# Minibinder substitutions against an AmmeMemoRadiSam protein

The target is AmmeMemoRadiSam system protein B from Desulfovibrio.

Target sequence: MHLRQPAVAGRFYTDVPADLRAEVESFLKQGAALPASALAAGDADRLAGLMLPHAGHVYSGRVIGATLAHVRLPRTVFLLCPNHTGLGTPLSVWPAGAWQTPLGPVPVDGEMARLLCEADEDFSADVMGHVREHSIEVLLPFLQVCAGDAPLHVVPVCVGTGQAPCCAPPASVWPGCWNAAGSATAGAPCCWSART

Starting binder sequence: QGVRVRVTMVDDNIRVDVSYGGLSETLEMPLYSPLPEEIFEAVLAAFRLRIARRGLDYLEFYESFFDAFYDEYDEFYRRLLRQ

Predicted structure:
């Protein structure tokens, strides 16, 4: 059982559960009041992926809220992030267990994590790429609030420098997930390439 | 050997000065353009190979830079909002 403790709770977002929930709900409510984008309005159930910023909530929460307020989450969400720490394997997949947040644990989809590593030998089961990496962590409270009582599982993937997943796994490996290879015009915790 | 970070405004740009182990880097970016993580990542990219070539500890740099940068950027941002 692998349980990841938060690395930036209390710094990038409040670690007080009620305050965190209220803050995330506020960002989502602000986002819902904005006009839906053409993508979100017509394609909520067919969205293949999103690019989201990963700074502290004071910087990123408005954009995260505006984006997530108009989509429907799948039961399993693949979350890609850059590797800032230099730890771990080049394509690090958290294999099982859960990621703890002040709102409770977010379970890892161990079956999908295993399938990803089996589908491409460049991906490997590894926790060290993730333990100090804040990029995926800052999104989790938003996903938890968006899911509400619905089941939510994640597949965390940390992408090392010079690594780029050249394509998404087949749909049978990414059921109901969404991600995107992104530009560097905004933070992209799901899929990110540095702007030069 | 610590990391020093300064975040200032020059005209309409954010200027970030970073030094560590005799290495230094300066980045300027438009104030309205990137979130702080883009600056953070650009500095990491600028230092990663240079740290390795000097035989310095990248993880030590990373942890010190993380703290120093976000402390300085958060303070800069708070000052910006008060104006």
């Amino acid at each position: 059982m692998h349980l990841r403790q938060p690395a930036v709770a209390g710094r990038f977002y409040t670690d007080v559960p009620a305050d965190l929930r209220a803050e995330v709900e506020s960002f989502l409510k602000q986002g819902a009041a904005l006009p839906a984008s053409a993508l979100a309005a017509g394609d909520a159930d067919r969205l293949a992926g999103l690019m989201l910023p990963h700074a502290g909530h004071v910087y990123s929460g408005r954009v995260i809220g505006a984006t997530l307020a108009h989509v429907r989450l799948p039961r399993t969400v693949f979350l890609l992030c850059p590797n800032h720490t230099g730890l771990g394997t080049p394509l690090s997949v958290w294999p099982a267990g859960a990621w703890q947040t002040p709102l409770g644990p977010v379970p890892v989809d161990g079956e999908m994590a295993r399938l990803l590593c089996e589908a491409d030998e460049d991906f490997s089961a590894d926790v060290m790429g993730h333990v100090r990496e804040h990029s995926i962590e800052v999104l989790l409270p938003f996903l938890q609030v968006c899911a509400g009582d619905a089941p939510l599982h994640v597949v965390p993937v940390c992408v090392g420098t010079g690594q780029a997943p050249c394509c998404a796994p087949p749909a049978s490996v990414w059921p109901g997930c969404w991600n995107a290879a992104g530009s560097a015009t905004a933070g992209a915790p799901c899929c990110w390439s540095a702007r030069t | 050997q610590g990391v020093r970070v300064r975040v200032t405004m020059v005209d309409d740009n954010i200027r970030v000065d970073v030094s560590y182990g005799g290495l230094s880097e300066t980045l300027e970016m438009p104030l309205y353009s990137p979130l702080p993580e883009e600056i953070f990542e650009a500095v990491l990219a600028a230092f990663r190979l240079r740290i390795a070539r000097r035989g310095l500890d990248y993880l030590e740099f990373y942890e010190s830079f993380f703290d120093a940068f976000y402390d300085e950027y958060d303070e800069f941002y708070r000052r910006l909002l008060r104006q």

Every structure and effect described here rests on a computed prediction of the interface, and none is measured.

## The binder's helices and the loop before helix 1

The first variant, P36I+Y62H+D74W, is a far poorer predicted binder than the starting design, which remains the parent sequence. In the parent, Pro36 of helix 1 rests against target Ala55 and Tyr59. On helix 2, Tyr62 lies against target His84 and Thr85, and Asp74 hydrogen-bonds to target Tyr59. The variant cannot be placed reliably on the target, so altered packing and the exchange of a carboxylate for a bulky indole are only possible causes.

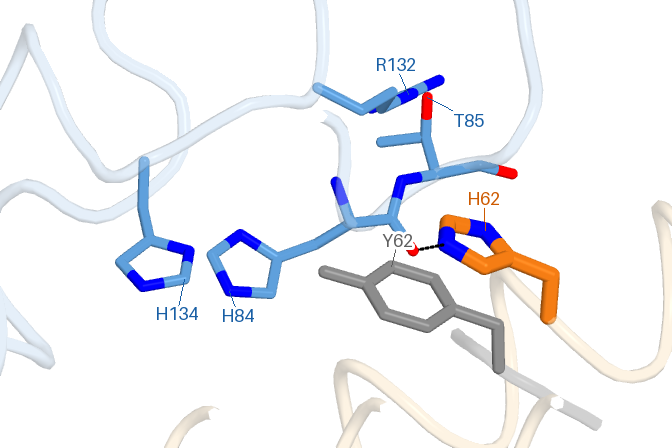
Y62H near target His84, Thr85, Arg132 and His134, with the old side chain in gray, the new one in orange and target residues in blue. Here and below, any dashes link polar atoms that lie close in one sampled model; the text follows the consensus of the predictions, so the two can differ.

E37D leaves predicted binding essentially unchanged. At this helix 1 position, either acid hydrogen-bonds to the backbone of target His54 and sits against His54 and Ala55, so the extra methylene of glutamate seems dispensable. The parent keeps Glu37.

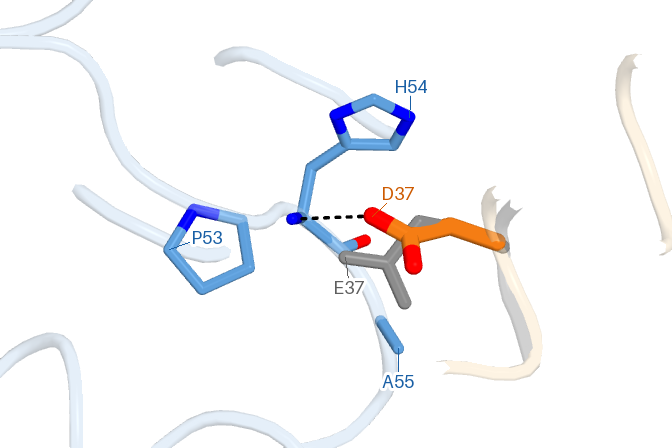
E37D beside target Pro53, His54 and Ala55, with the old binder superposed on the new pose.

P34S+R48P+Y77W underperforms badly in silico and is dropped. The binder's loop residue Pro34 has no lasting target contact, Arg48 only grazes target Asn83, His84, Gly86 and Thr161, and Tyr77 leans on target Tyr59. No dependable pose emerges for the variant. Proline lacks an amide hydrogen and could distort helix 1 at position 48, but its effect cannot be separated from the others.

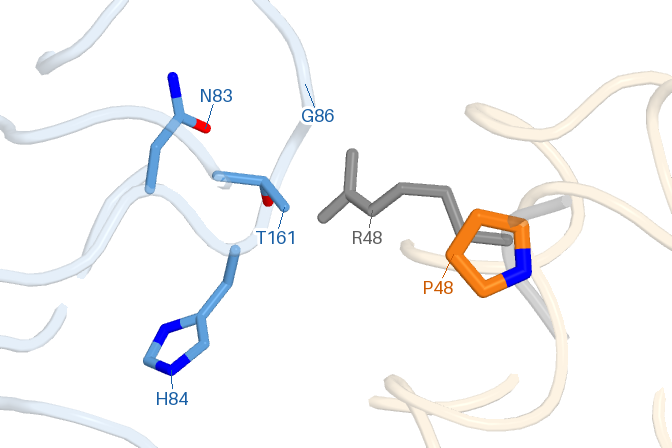
R48P near target Asn83, His84, Gly86 and Thr161, with the variant overlaid on the parent's pose.

## Helix 2 opposite target Arg11 and Phe12

F66L is predicted to diminish binding. The binder's Phe66 nestles among target Val8, Arg11, Phe12 and His134, and with leucine in its place the docking becomes uncertain. Since leucine is also hydrophobic, the site probably favors the size and flat face of an aromatic ring. Phe66 stays.

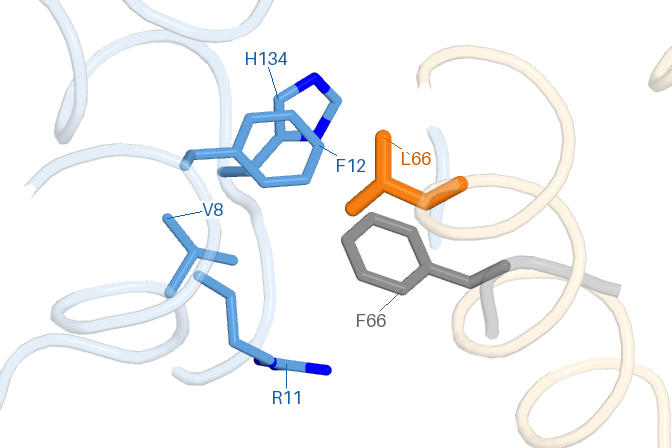
F66L among target Val8, Arg11, Phe12 and His134.

With F66E+Y70V+D71Y, the design becomes a much poorer predicted binder and is set aside. Besides the Phe66 contacts, the parent has Tyr70 against target Phe12 and Asp71 in a salt bridge with target Arg11. The variant has no trustworthy placement. Putting a charge in a partly nonpolar site, shrinking a neighboring side chain and removing the arginine's partner could each contribute.

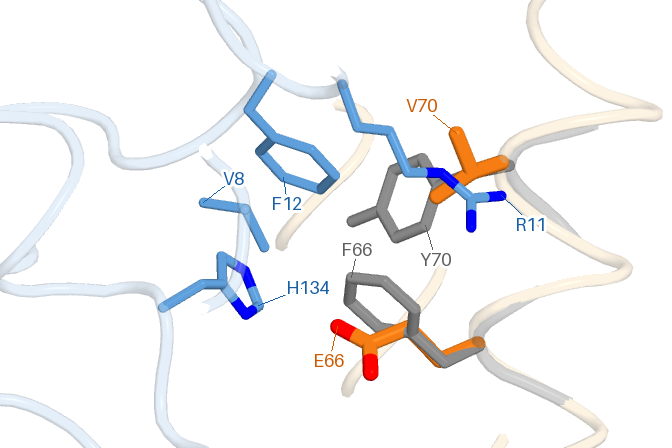
F66E and Y70V near target Val8, Arg11, Phe12 and His134, with the variant overlaid on the parent's pose.

## Helix 1 and the scaffold around it

E37D+E38V+E41D is predicted to diminish binding sharply, so the parent sequence stands. There, Glu37 bonds to the backbone of target His54, Glu41 hydrogen-bonds to target His54 and His84, and Glu38 makes no persistent contact. Shortening both contacting acids might strain those bonds in this setting, and valine is a weaker helix former than glutamate. The variant's position is too uncertain to check either idea.

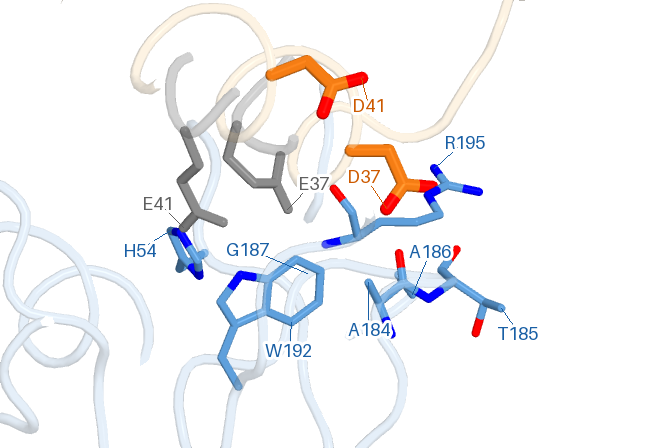
E37D and E41D with target residues including His54, Trp192 and Arg195, the variant being overlaid on the parent's pose.

V7I underperforms the parent in silico and is not kept. Neither valine nor isoleucine at this position in binder strand 1 steadily touches the target, so the contacts do not explain the loss.

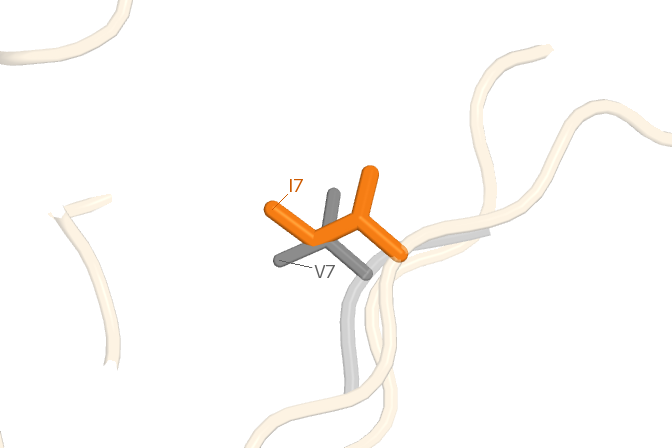
V7I, with no target residue close enough to be drawn.

L35G+E37D+E41D is a better predicted binder and becomes the parent sequence. Glycine gives up the contacts that Leu35, in the loop before helix 1, makes with target Pro53 and Tyr59. Binder Asp37 keeps the glutamate's interactions and now also touches target Pro53, while Asp41 preserves the hydrogen bonds to target His54 and His84. Farther along the helix, Arg48 gains a hydrogen bond to the backbone of target Asn83.

The same pair of aspartates fares very poorly alongside Leu35 and Val38, so context matters. A small, flexible residue in the loop may let the helix settle where the shorter acids work well, although L35G is never tested alone.

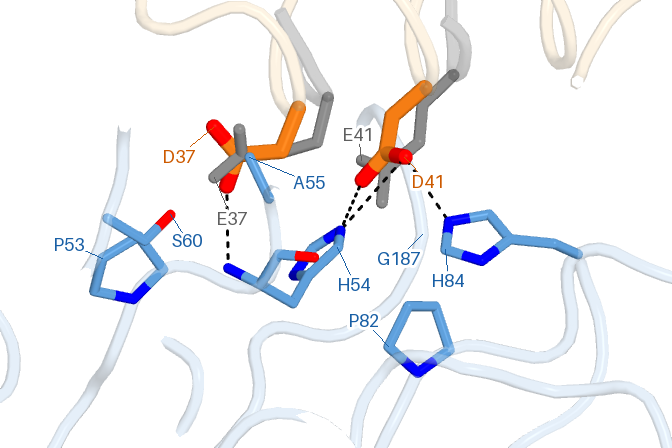
E41D and E37D with target residues including Pro53, His54, Ala55 and His84.

Against this new parent, P36L+D41T+D67Y underperforms severely in silico and is discarded. It replaces the proline that meets target Ala55 and Tyr59, the aspartate that links target His54 and His84, and helix 2's Asp67, which holds target Arg11 through a salt bridge and a backbone hydrogen bond. No reliable complex is predicted. Losing acidic anchors on both helices is a plausible cause, though the proline may matter too.

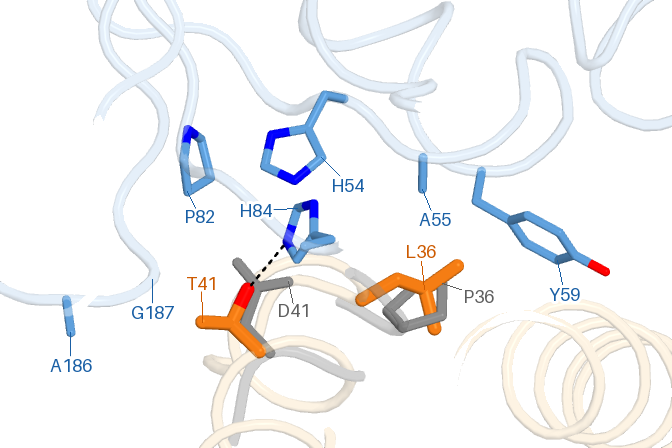
D41T and P36L with target residues including His54, Ala55, Tyr59 and His84.

## The target loop from Asn83 to Leu87

L59F is predicted to boost binding and is carried into the parent sequence. Leucine at this helix 2 position reaches only target Leu87, whereas phenylalanine also lies against Thr85 and Arg132. The neighboring binder Tyr58 picks up a contact with target Gly86. The broader ring appears to cover this loop more fully, and an aromatic face is a good partner for an arginine side chain.

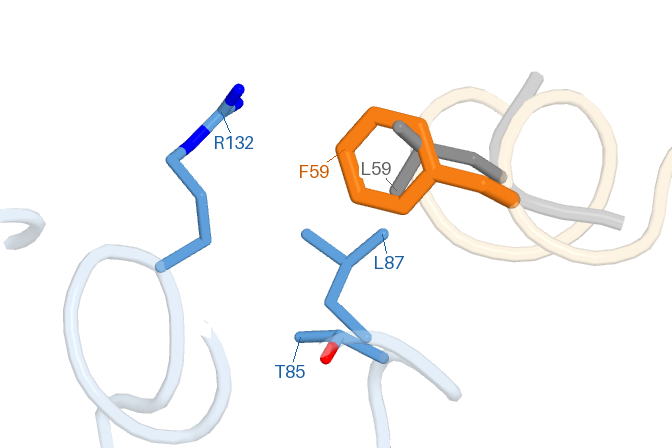
L59F beside target Thr85, Leu87 and Arg132.

E38H+R48N+Y58Q gives a far poorer predicted binder and is not adopted. In the current parent, Arg48 hydrogen-bonds to target Thr161 and the Asn83 backbone. Binder Tyr58 bonds to the backbone of target His84 while covering Thr85 and Gly86, and Glu38 has no stable partner. Asparagine and glutamine can form hydrogen bonds but may lack the reach needed here, an inference only, as the variant's pose is unresolved.

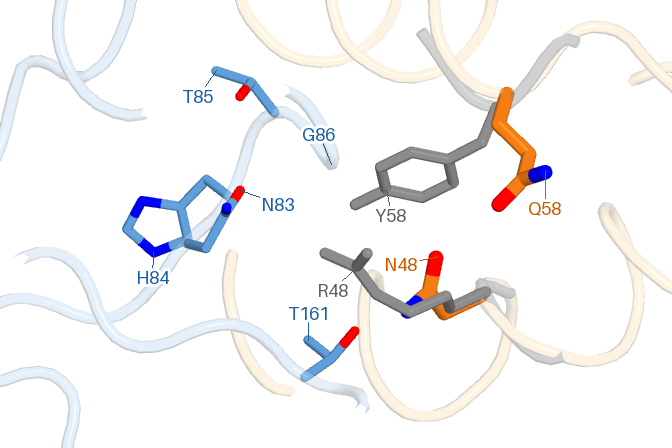
R48N and Y58Q near target Asn83 to Gly86 and Thr161, with the variant overlaid on the parent's pose.

## The rim of the interface and positions beyond it

T8R+R79E+R82A performs about as well as the parent in silico and is not carried forward. Binder position 8 in strand 1 and positions 79 and 82 in helix 2 form no lasting target contacts before or after, which may be why they tolerate these changes of charge.

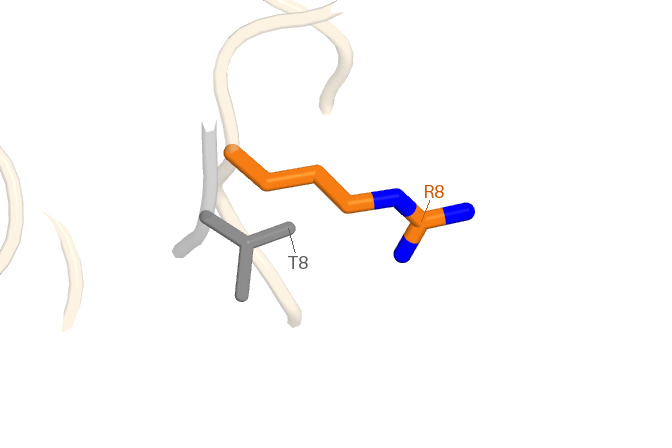
T8R, with no target residue near enough to show.

E38V+F59L+E60A makes little difference to predicted binding, and the parent keeps Phe59. Back as leucine, binder residue 59 retains target Leu87 but loses Thr85 and Arg132. Binder positions 38 and 60 have no steady partners in either design. Undoing L59F might be expected to cost something, and the contacts do not show why it does not. The other substitutions may compensate, or the advantage of phenylalanine may be less firm than it first appears.

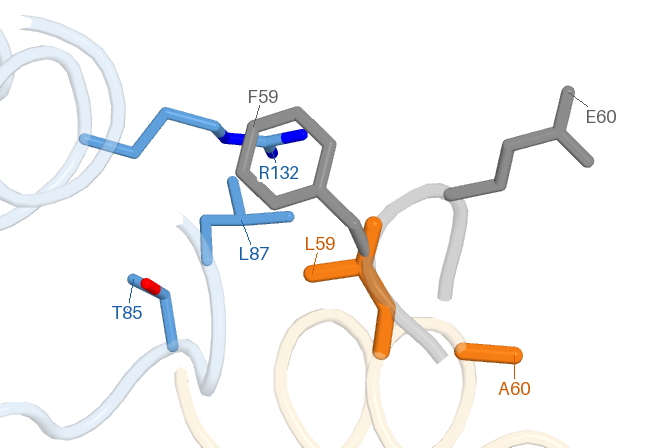
F59L and E60A with target Thr85, Leu87 and Arg132.

On its own, E38V matches the parent in silico and is left out. Neither side chain engages the target consistently. Valine is therefore tolerated here on helix 1, at least in this parent, which argues against blaming it alone for the E37D+E38V+E41D result.

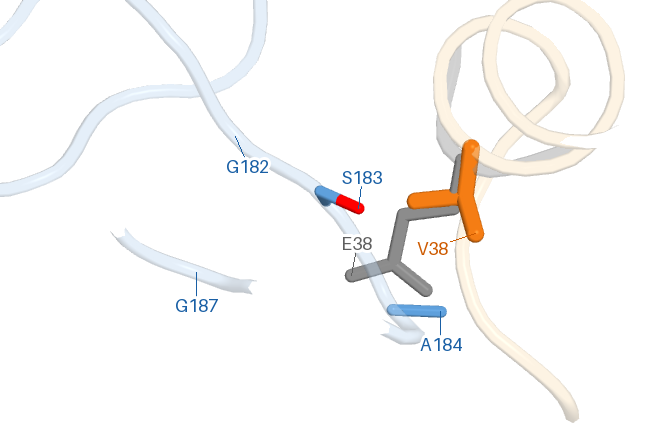
E38V with target Gly182, Ser183, Ala184 and Gly187.

M9Q is neither a better nor a poorer predicted binder, so Met9 remains. This strand 1 position of the binder has no sustained target contact as either methionine or the more polar glutamine.

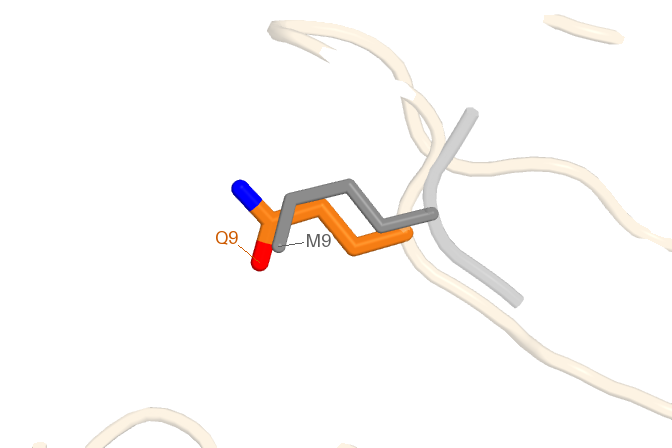
M9Q, with no target residue within drawing range.

## Helix 2 opposite target His84 and the arginines

Y62K+E63D+D67S is predicted to diminish binding greatly and is rejected. In the parent, Tyr62 rests on target His84 and Thr85, while Glu63 and Asp67 form salt bridges with target Arg132 and Arg11, respectively. The variant finds no convincing orientation. It loses a ring, shortens one acid and removes another, and the resulting more positive surface probably suits the target's arginines poorly.

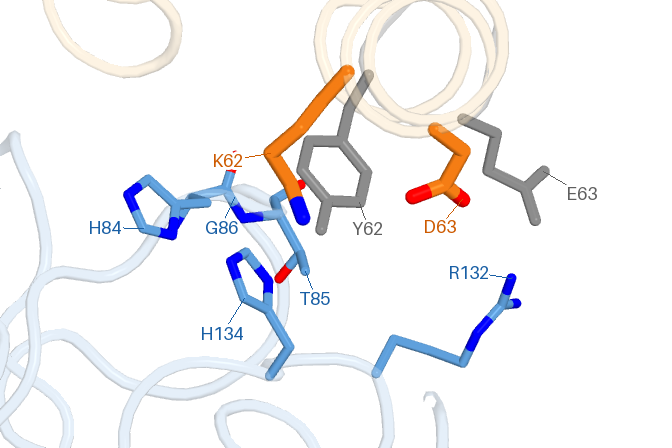
Y62K and E63D near target His84, Thr85, Gly86, Arg132 and His134, with the variant overlaid on the parent's pose.

## The interface as a whole

The best design carries L35G+E37D+E41D+L59F. It is a better predicted binder than the starting design, and its interface is modelled with moderate confidence.

Final binder sequence: QGVRVRVTMVDDNIRVDVSYGGLSETLEMPLYSPGPDEIFDAVLAAFRLRIARRGLDYFEFYESFFDAFYDEYDEFYRRLLRQ

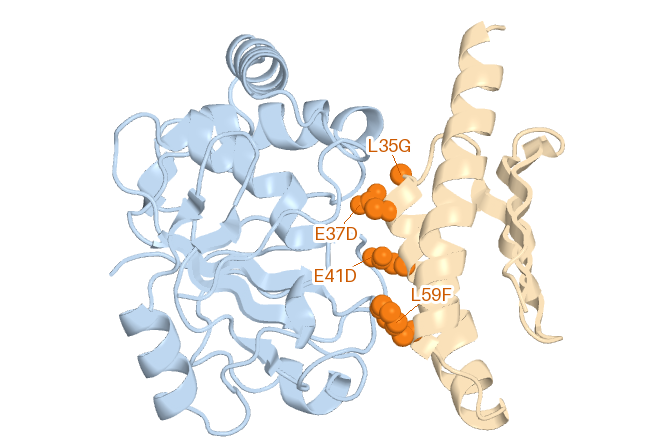
The final complex, with the target in pale blue, the binder in pale orange and side chains that differ from the start as orange spheres.

Along binder helix 1, the predictions favor acids at 37 and 41, the first bonding to the backbone of target His54 and the second linking His54 and His84. Aspartates do well there when accompanied by glycine at 35. The best design also retains Pro36 against target Ala55 and Tyr59, a long Arg48 reaching target Asn83 and Thr161, and the hydrophobic Phe40 and Leu44, neither ever varied, against target His84.

Along helix 2, they favor aromatic rings interspersed with acids. The clearest case is Phe66, which leucine does not adequately replace beside target Phe12. Binder Tyr58, Tyr62 and, less certainly, Phe59 cover the target's His84 to Leu87 loop, while Tyr70 meets target Phe12. Binder Glu63, Asp67 and Asp71 pair with the target's arginines, and Tyr73, Asp74 and Tyr77 gather around target Tyr59. Support for most of these comes from modelled contacts and combined substitutions, so their individual weights are unknown.

The predictions argue against stripping out these acids and rings in groups, or putting proline within helix 1 at position 48. Positions away from the target mostly tolerate change without a predicted gain, but V7I shows that even a conservative substitution there can carry a cost.